# Editing a minibinder against nicotinic acid mononucleotide adenyltransferase

The target was nicotinic acid mononucleotide adenyltransferase from Flavobacteriaceae.

Target sequence: MKNLILIFAMLFTATLMAQNDKPLLEKEGDMVKATYYHDNGEIAQIGFYKDGKVHGKWKAYNLSGKKIAMGQYENGKKIGKWFFWTEDGTLNEVDYNDSRIVNVTKWKNSNPVVINK

Starting binder sequence: DEEEEKKKAFIKFVKASNALDAIINKVAEKAKGDDAEELVILFGASFTTKKGYKKLLKLIAKIDPDDLGKFKKYWKKFKKNFKKVFGFDFGWDD

Folding the sequences together gives this model.
Amino acid sequence: MKNLILIFAMLFTATLMAQNDKPLLEKEGDMVKATYYHDNGEIAQIGFYKDGKVHGKWKAYNLSGKKIAMGQYENGKKIGKWFFWTEDGTLNEVDYNDSRIVNVTKWKNSNPVVINK
Amino acid sequence: DEEEEKKKAFIKFVKASNALDAIINKVAEKAKGDDAEELVILFGASFTTKKGYKKLLKLIAKIDPDDLGKFKKYWKKFKKNFKKVFGFDFGWDD
Repeated sequence: MKNLILIFAMLFTATLMAQNDKPLLEKEGDMVKATYYHDNGEIAQIGFYKDGKVHGKWKAYNLSGKKIAMGQYENGKKIGKWFFWTEDGTLNEVDYNDSRIVNVTKWKNSNPVVINK
Repeated sequence: DEEEEKKKAFIKFVKASNALDAIINKVAEKAKGDDAEELVILFGASFTTKKGYKKLLKLIAKIDPDDLGKFKKYWKKFKKNFKKVFGFDFGWDD
């Protein structure tokens, strides 16, 4: 009984600490997984750090837990395709090379529309 | 019209996001010790808490004060256009 109550208290404390101004950091091999939270306790961002820089897959979520952004970093720079799900229900695709925007494509009902800068 | 304004807001959001990344990378190159790692962790926190934003600004001011004003400008642009694009305030309210 006492040990079970203590375990729940530690779980609540960990959850509360993850909701303050510091992310939850978890070591995964040579990378660190980071989870950031909205004030309502839902996940705001999940991603990775390597050698003290943003790295790997990063995702962002709205207040209802729906994905709003996804992409990849390499050595602190955006690479490849980034996807943004905007409020109007469209998917926006941004192509990067070395953190530079190469192209922007808007997808509505699977029909792309190129959006230039 | 409303559709055209949303397209413009999305481009502004993306450009502000890229400018913030570039500034953080520049400040991180000047950082010493564990400050570079703390900087990027606080950058992520600045989008979720006011306390994280204030801590980030203090660290930028310590490492590279000349970029502080530019960072604050693009952070405000990012937040403004983020709201137009995604329909909610990313991070924190006043």

All structures and outcomes described here were predicted by computer, and none was checked by experiment.

## Mutant 1: E37T and F86Y

Binder Glu37, in helix 2, had no consistent partner, while Phe86, in helix 4, lay against target Ile68, Phe84, Trp85 and Thr86. With E37T and F86Y, predicted binding was essentially unchanged, so the starting design remained the current lead. Thr37 touched target Phe8. Tyr86 kept most of the old packing and hydrogen-bonded to the backbone of target Ile68, suggesting that either aromatic ring could fit. Binder Asn18 also changed hydrogen-bond partners.

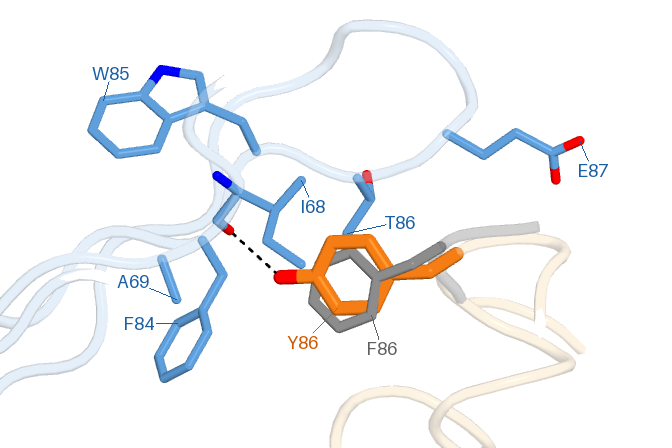
F86Y, with the old side chain gray and the new one orange, among target residues in blue, including Ile68, Phe84, Trp85 and Thr86. Dashes in these pictures mark polar contacts in a single prediction; some don't hold up in repeat predictions, and the text doesn't count them.

## Mutant 2: F13E and V40L

These edits replaced Phe13 in helix 1, which rested on target Phe84, and Val40 in helix 2, which met target Tyr49 through packing and a backbone hydrogen bond. The modelled interface deteriorated sharply. The binder could not be placed reliably, leaving its new contacts unknown. Putting a charge against an aromatic surface was a plausible cause, though neither edit was tested alone.

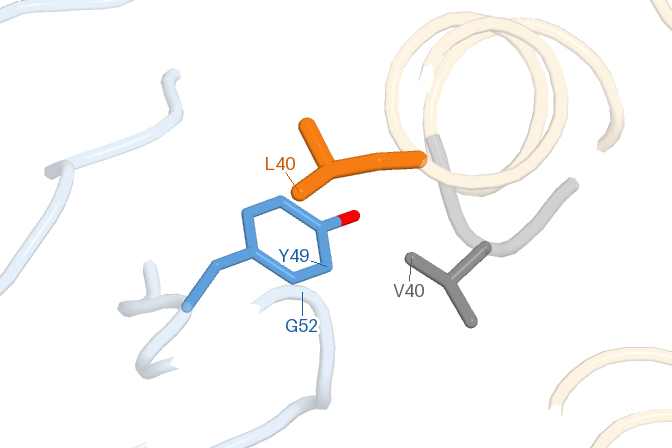
V40L, overlaid on the earlier pose, beside target Tyr49 and Gly52.

## Mutant 3: F82I and F86V

Phe82 and Phe86 of helix 4 both leaned on target Ile68, and Phe86 also covered target Phe84 through Thr86. Replacing them was predicted to weaken binding. Ile82 found no lasting partner, and Val86 only grazed target Trp85, Thr86 and Glu87. The new side chains were still hydrophobic, but probably too short to cover the same surface.

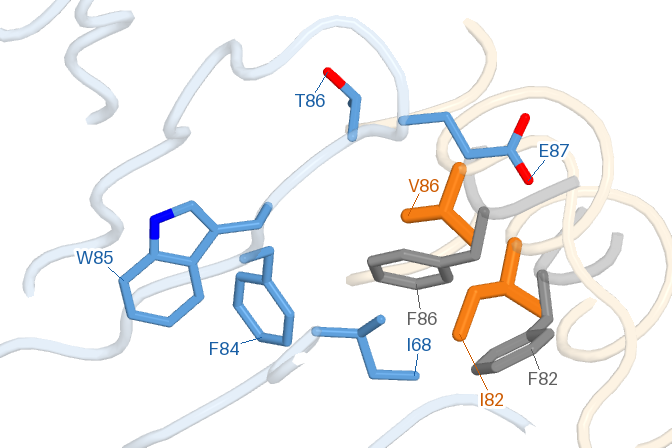
F82I and F86V near target Ile68 and the stretch from Phe84 to Glu87.

## Mutant 4: F13H, V85Y and F86E

Binder Phe13 and Phe86 shared target Phe84, while Val85 in helix 4 touched target Thr86 and made a backbone hydrogen bond with target Glu87. Together, the edits were predicted to diminish binding. His13 lost contact, and Tyr85 kept the packing without the backbone bond. Glu86 met target Thr86 and the Glu87 backbone but left Ile68, Phe84 and Trp85. Polar replacements likely suited this hydrophobic patch poorly.

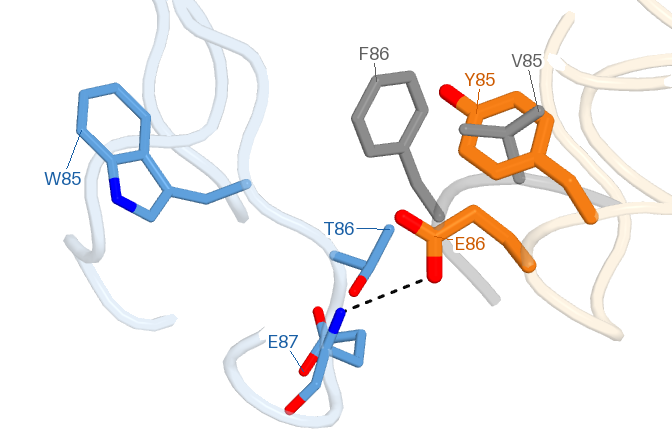
F86E and V85Y beside target Trp85, Thr86 and Glu87, with the old binder overlaid on the new pose.

## Mutant 5: V40N

V40N put an amide in place of the helix 2 valine that rested on target Tyr49. The modelled interface deteriorated. Asn40 only brushed target Gly52, and neighbouring binder Ile41 lost its packing against target Pro23 and Tyr49. Binder Phe43 reached that tyrosine instead, apparently without making up for the loosened patch.

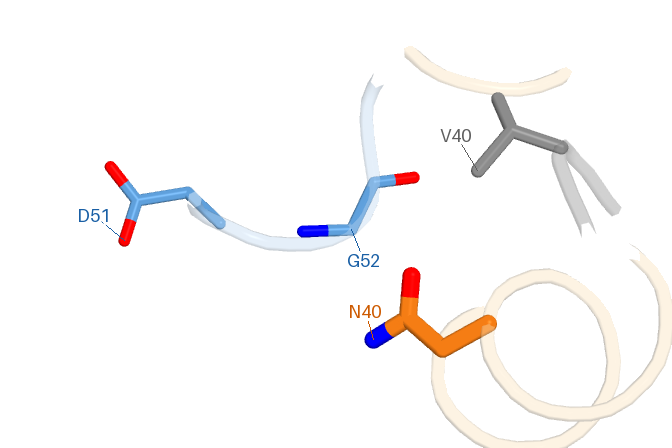
V40N near target Asp51 and Gly52, with the old binder overlaid on the new pose.

## Mutant 6: E3F and F10M

In helix 1, Glu3 had no regular contact, whereas Phe10 spread across the target's strands at Phe84, Thr86, Asn92, Val94 and Val104. The pair of edits was predicted to weaken binding greatly. Neither Phe3 nor Met10 settled on the target, and binder Asn18 lost its hydrogen bonds. A flexible methionine may have been a poor substitute for a broad, rigid ring, although E3F could have contributed.

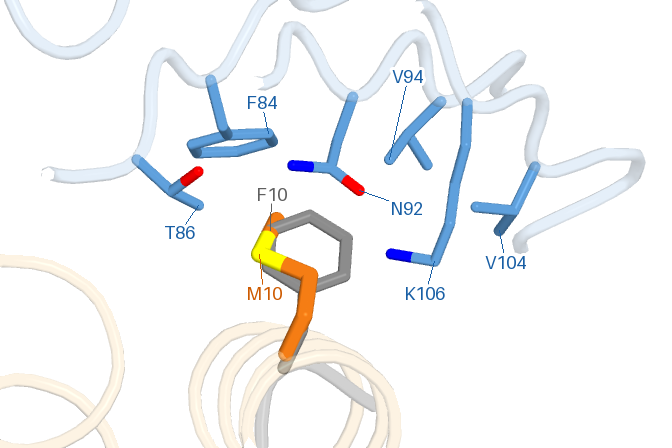
F10M among target Phe84, Thr86, Asn92, Val94 and Val104.

## Mutant 7: N18R

Asn18, in helix 1, hydrogen-bonded to target Lys78 and Tyr96 and nestled against the tyrosine. With N18R alone, the modelled interface deteriorated severely. Arg18 gave up those partners and touched only target Ser99. A long, positive side chain was probably unwelcome beside the target's positive lysine.

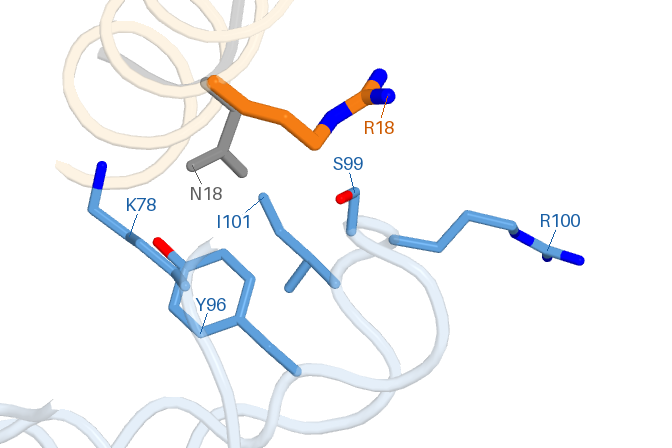
N18R beside target Lys78, Tyr96 and Ser99.

## Mutant 8: N18L and F88Y

N18L removed the amide that bonded to target Lys78 and Tyr96, and F88Y altered a loop residue lying on target Asn62, Leu63 and Ile68. These edits were predicted to diminish binding substantially. Leu18 touched target Tyr96 and Ser99, but its side chain could form no hydrogen bonds. Tyr88 kept target Ile68 while shifting toward Trp85, Thr86 and Glu87. Either the lost polar pairing or the displaced ring could have been responsible.

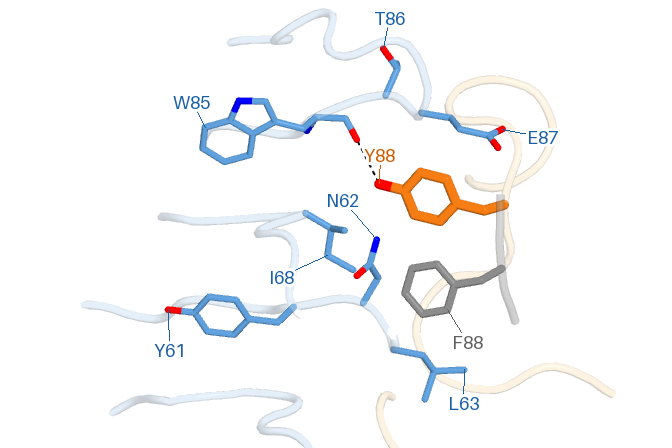
F88Y among target Asn62, Leu63, Ile68, Trp85, Thr86 and Glu87.

## Mutant 9: G44R

Gly44, in helix 2, offered only a backbone hydrogen bond to target Gln45. With G44R the modelled interface improved, and this mutant became the current lead. Arg44 kept that bond, lay against target Tyr36, Trp58 and Tyr73, and hydrogen-bonded to Tyr73. Arginine likely filled space that glycine had left empty, and its flat, positive tip is well suited to aromatic rings.

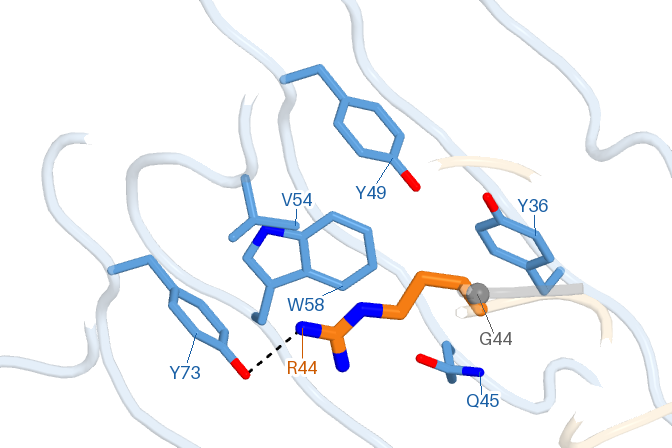
G44R among target Tyr36, Gln45, Trp58 and Tyr73.

## Mutant 10: F82I

F82I, now on its own, removed the helix 4 ring that touched target Ile68. Predicted binding held about level, and the edit was not kept. Ile82 again made no persistent contact, so this ring appeared dispensable. That pointed to F86V as the likelier problem in mutant 3, although the lead had changed in between.

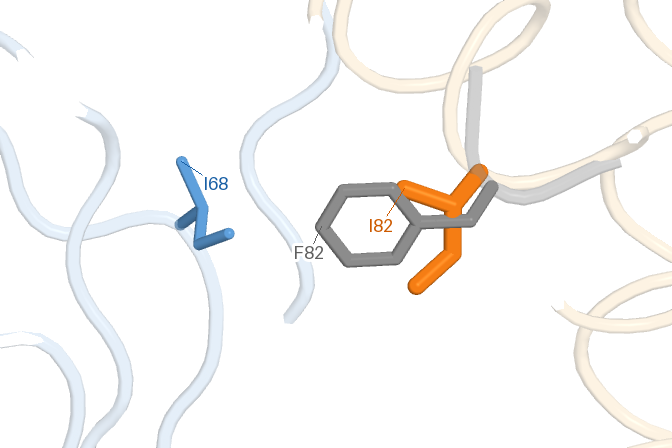
F82I beside target Ile68.

## Mutant 11: K6H, F13I and V14Y

Along helix 1 of the current lead, Lys6 formed a salt bridge with target Asp88, Phe13 touched target Phe84, and Val14 met target Val94 and Ile101. Changing all three was predicted to weaken binding drastically. No trustworthy arrangement of the complex emerged, so contacts could not explain the result. Tyrosine may have crowded the valine's site, or the lost ring and charge may have mattered.

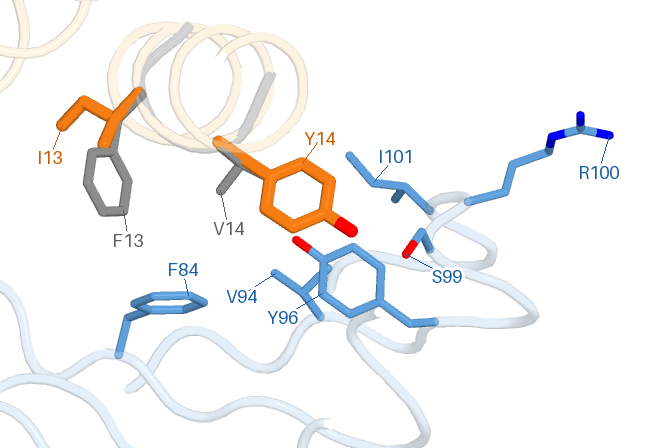
V14Y and F13I, overlaid on the earlier pose, near target Phe84, Val94, Tyr96 and Ile101.

## Mutant 12: F10L and R44K

Binder Phe10 covered target Phe84, Asn92 and Val94, while Arg44 sat among target Tyr36, Trp58 and Tyr73. After F10L and R44K, the modelled interface deteriorated markedly. Lys44 reproduced the arginine's contacts, but Leu10 retained only target Asn92, and binder Asn18 lost its hydrogen bonds. As in mutant 6, suspicion fell on losing the Phe10 ring, though a cost from lysine could not be excluded.

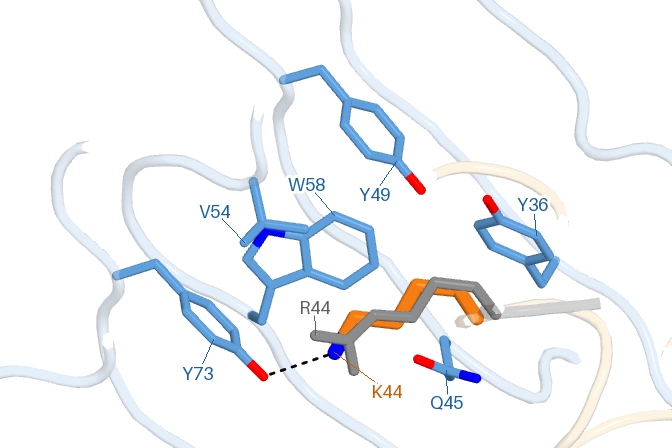
R44K among target Tyr36, Gln45, Trp58 and Tyr73.

## Mutant 13: K7E and I11L

In helix 1, Lys7 made only glancing contact with target Lys106, as did Ile11 with target Val104. K7E and I11L were predicted to boost binding, and both entered the current lead. Glu7 formed a salt bridge with target Lys106, Leu11 settled against target Val104, and both reached target Ile115. Binder Glu3 also paired with target Lys108. Turning repulsion into attraction and tightening the packing could each have helped.

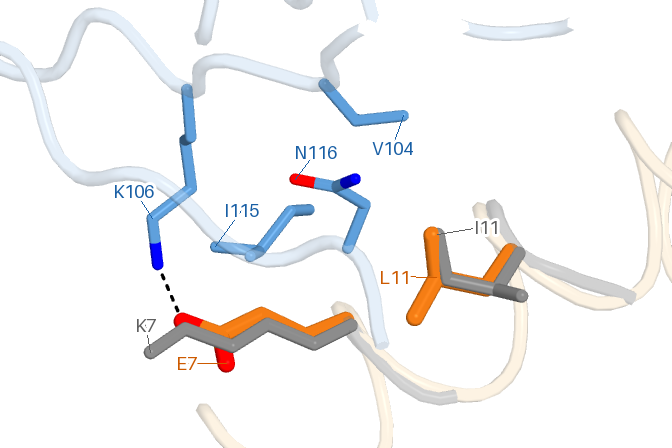
K7E and I11L beside target Val104, Lys106 and Ile115.

## Mutant 14: N18D, V40N and T49S

Binder Asn18 bonded to target Lys78 and Tyr96, Val40 touched target Tyr49, and Thr49, in a loop, touched target Asp21. The combined edits were predicted to strengthen binding, making this mutant the current lead.

Asp18 kept the contacts with target Tyr96 and formed a salt bridge with target Lys78. Asn40 hydrogen-bonded to target Tyr49 and Gly52, while Ser49 kept the threonine's partner. The new charge pair was an appealing explanation, consistent with the results for arginine and leucine at position 18, but N18D was never isolated. V40N had been unfavorable alone, so it either behaved differently here or was carried along despite a cost.

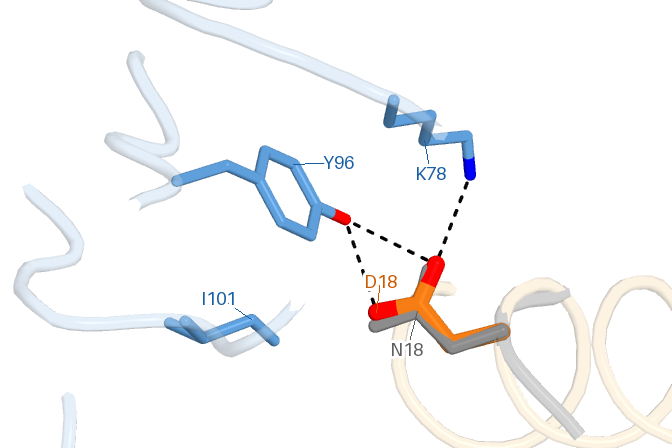
N18D beside target Lys78, Tyr96 and Ile101.

## Mutant 15: I41Q

Ile41, in helix 2, lay against target Pro23 and Tyr49, with its backbone bonded to target Tyr36. I41Q left predicted binding much the same and was not adopted. Gln41 lost the proline but kept both tyrosine contacts, which suggested that some polarity was acceptable here while those remained.

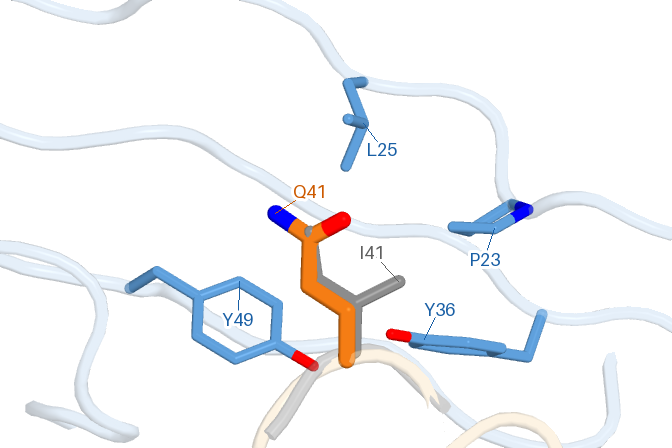
I41Q among target Pro23, Leu25, Tyr36 and Tyr49.

## Mutant 16: F10I, S49D and F82M

Binder Phe10 covered target Phe84, Asn92, Val94 and Val104, Ser49 touched target Asp21, and Phe82 touched target Ile68. These edits were predicted to diminish binding. Ile10 lost both valines, Asp49 brought a negative charge close to the target's aspartate, and Met82 had no stable contact. Reduced packing at position 10 and charge repulsion were the likelier causes, since losing the Phe82 contact had been tolerated before.

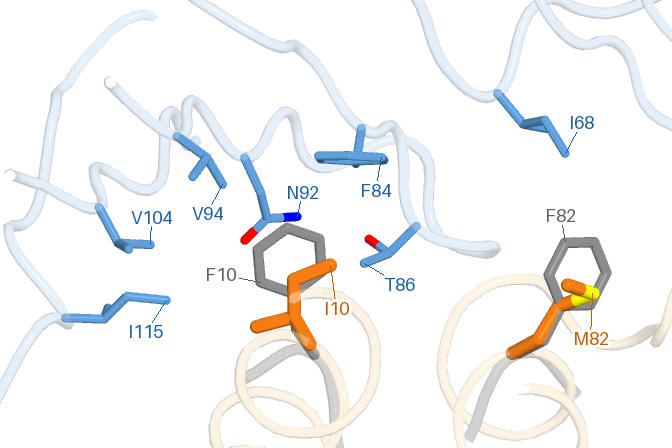
F10I and F82M with target Ile68, Phe84, Asn92, Val94 and Val104.

## Mutant 17: D21Q

The binder's own Asp21, in helix 1, formed a salt bridge with target Lys78. Neutralizing it with D21Q made little difference to predicted binding, and the current lead stood. Gln21 merely skimmed target Val54, Tyr73 and Gly76. The lost bridge may have been redundant, because binder Asp18 paired with the same lysine.

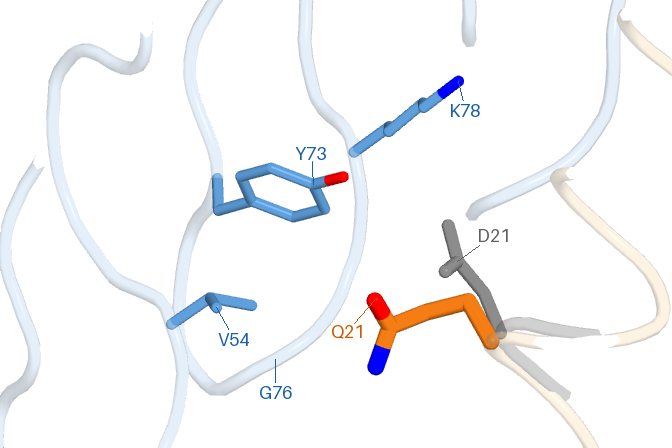
Binder edit D21Q near target Val54, Tyr73, Gly76 and Lys78.

## Mutant 18: A45T

Ala45, in helix 2, fitted against target Asp21 and Tyr36. The modelled interface fared about equally with A45T, so alanine stayed. Thr45 touched those residues and target Pro23 only lightly, and binder Arg44 and Lys55 lost their bonds to target Gln45 and Asp21, respectively. The contacts did not explain why these losses cost so little.

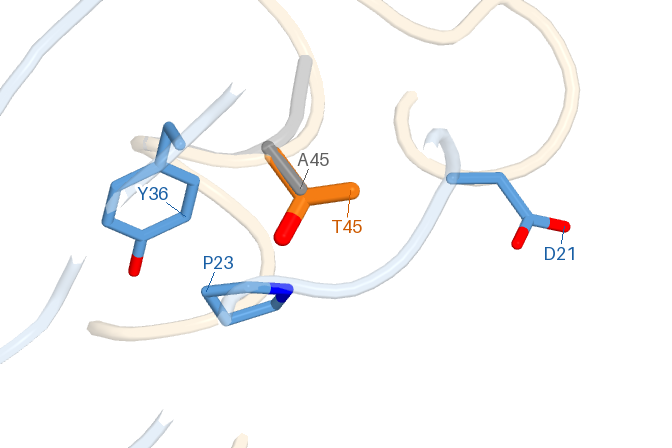
A45T beside target Asp21, Pro23 and Tyr36.

## The final design and what the target wants

Mutant 14 was the best design overall, carrying K7E, I11L, N18D, V40N, G44R and T49S. Its interface was modelled with confidence and was greatly improved over the start.

Final binder sequence: DEEEEKEKAFLKFVKASDALDAIINKVAEKAKGDDAEELNILFRASFTSKKGYKKLLKLIAKIDPDDLGKFKKYWKKFKKNFKKVFGFDFGWDD

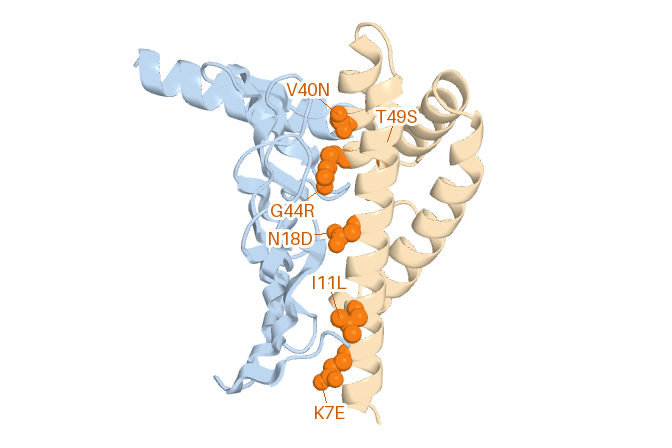
The whole final complex, with the target pale blue, the binder pale orange and the side chains that differ from the start as orange spheres.

The predictions favored aromatic cover for the target's hydrophobic strands around Ile68, Phe84 and Val94: phenylalanine at binder positions 10 and 13, and phenylalanine or tyrosine at 86, supported by Leu11 and Val14. They also favored acidic side chains at binder positions 7 and 18, opposite target Lys106 and Lys78. Both lessons rested largely on combined edits. The one isolated gain was arginine at position 44, a long, positive side chain reaching target Tyr36, Trp58 and Tyr73.

Binder positions 21, 41, 45 and 82 each tolerated a substitution. The predictions argued against smaller or charged replacements for the rings at 10, 13 and 86, against loosening the packing on target Tyr49, and against placing like charges together, most clearly a positive side chain at binder position 18 beside target Lys78.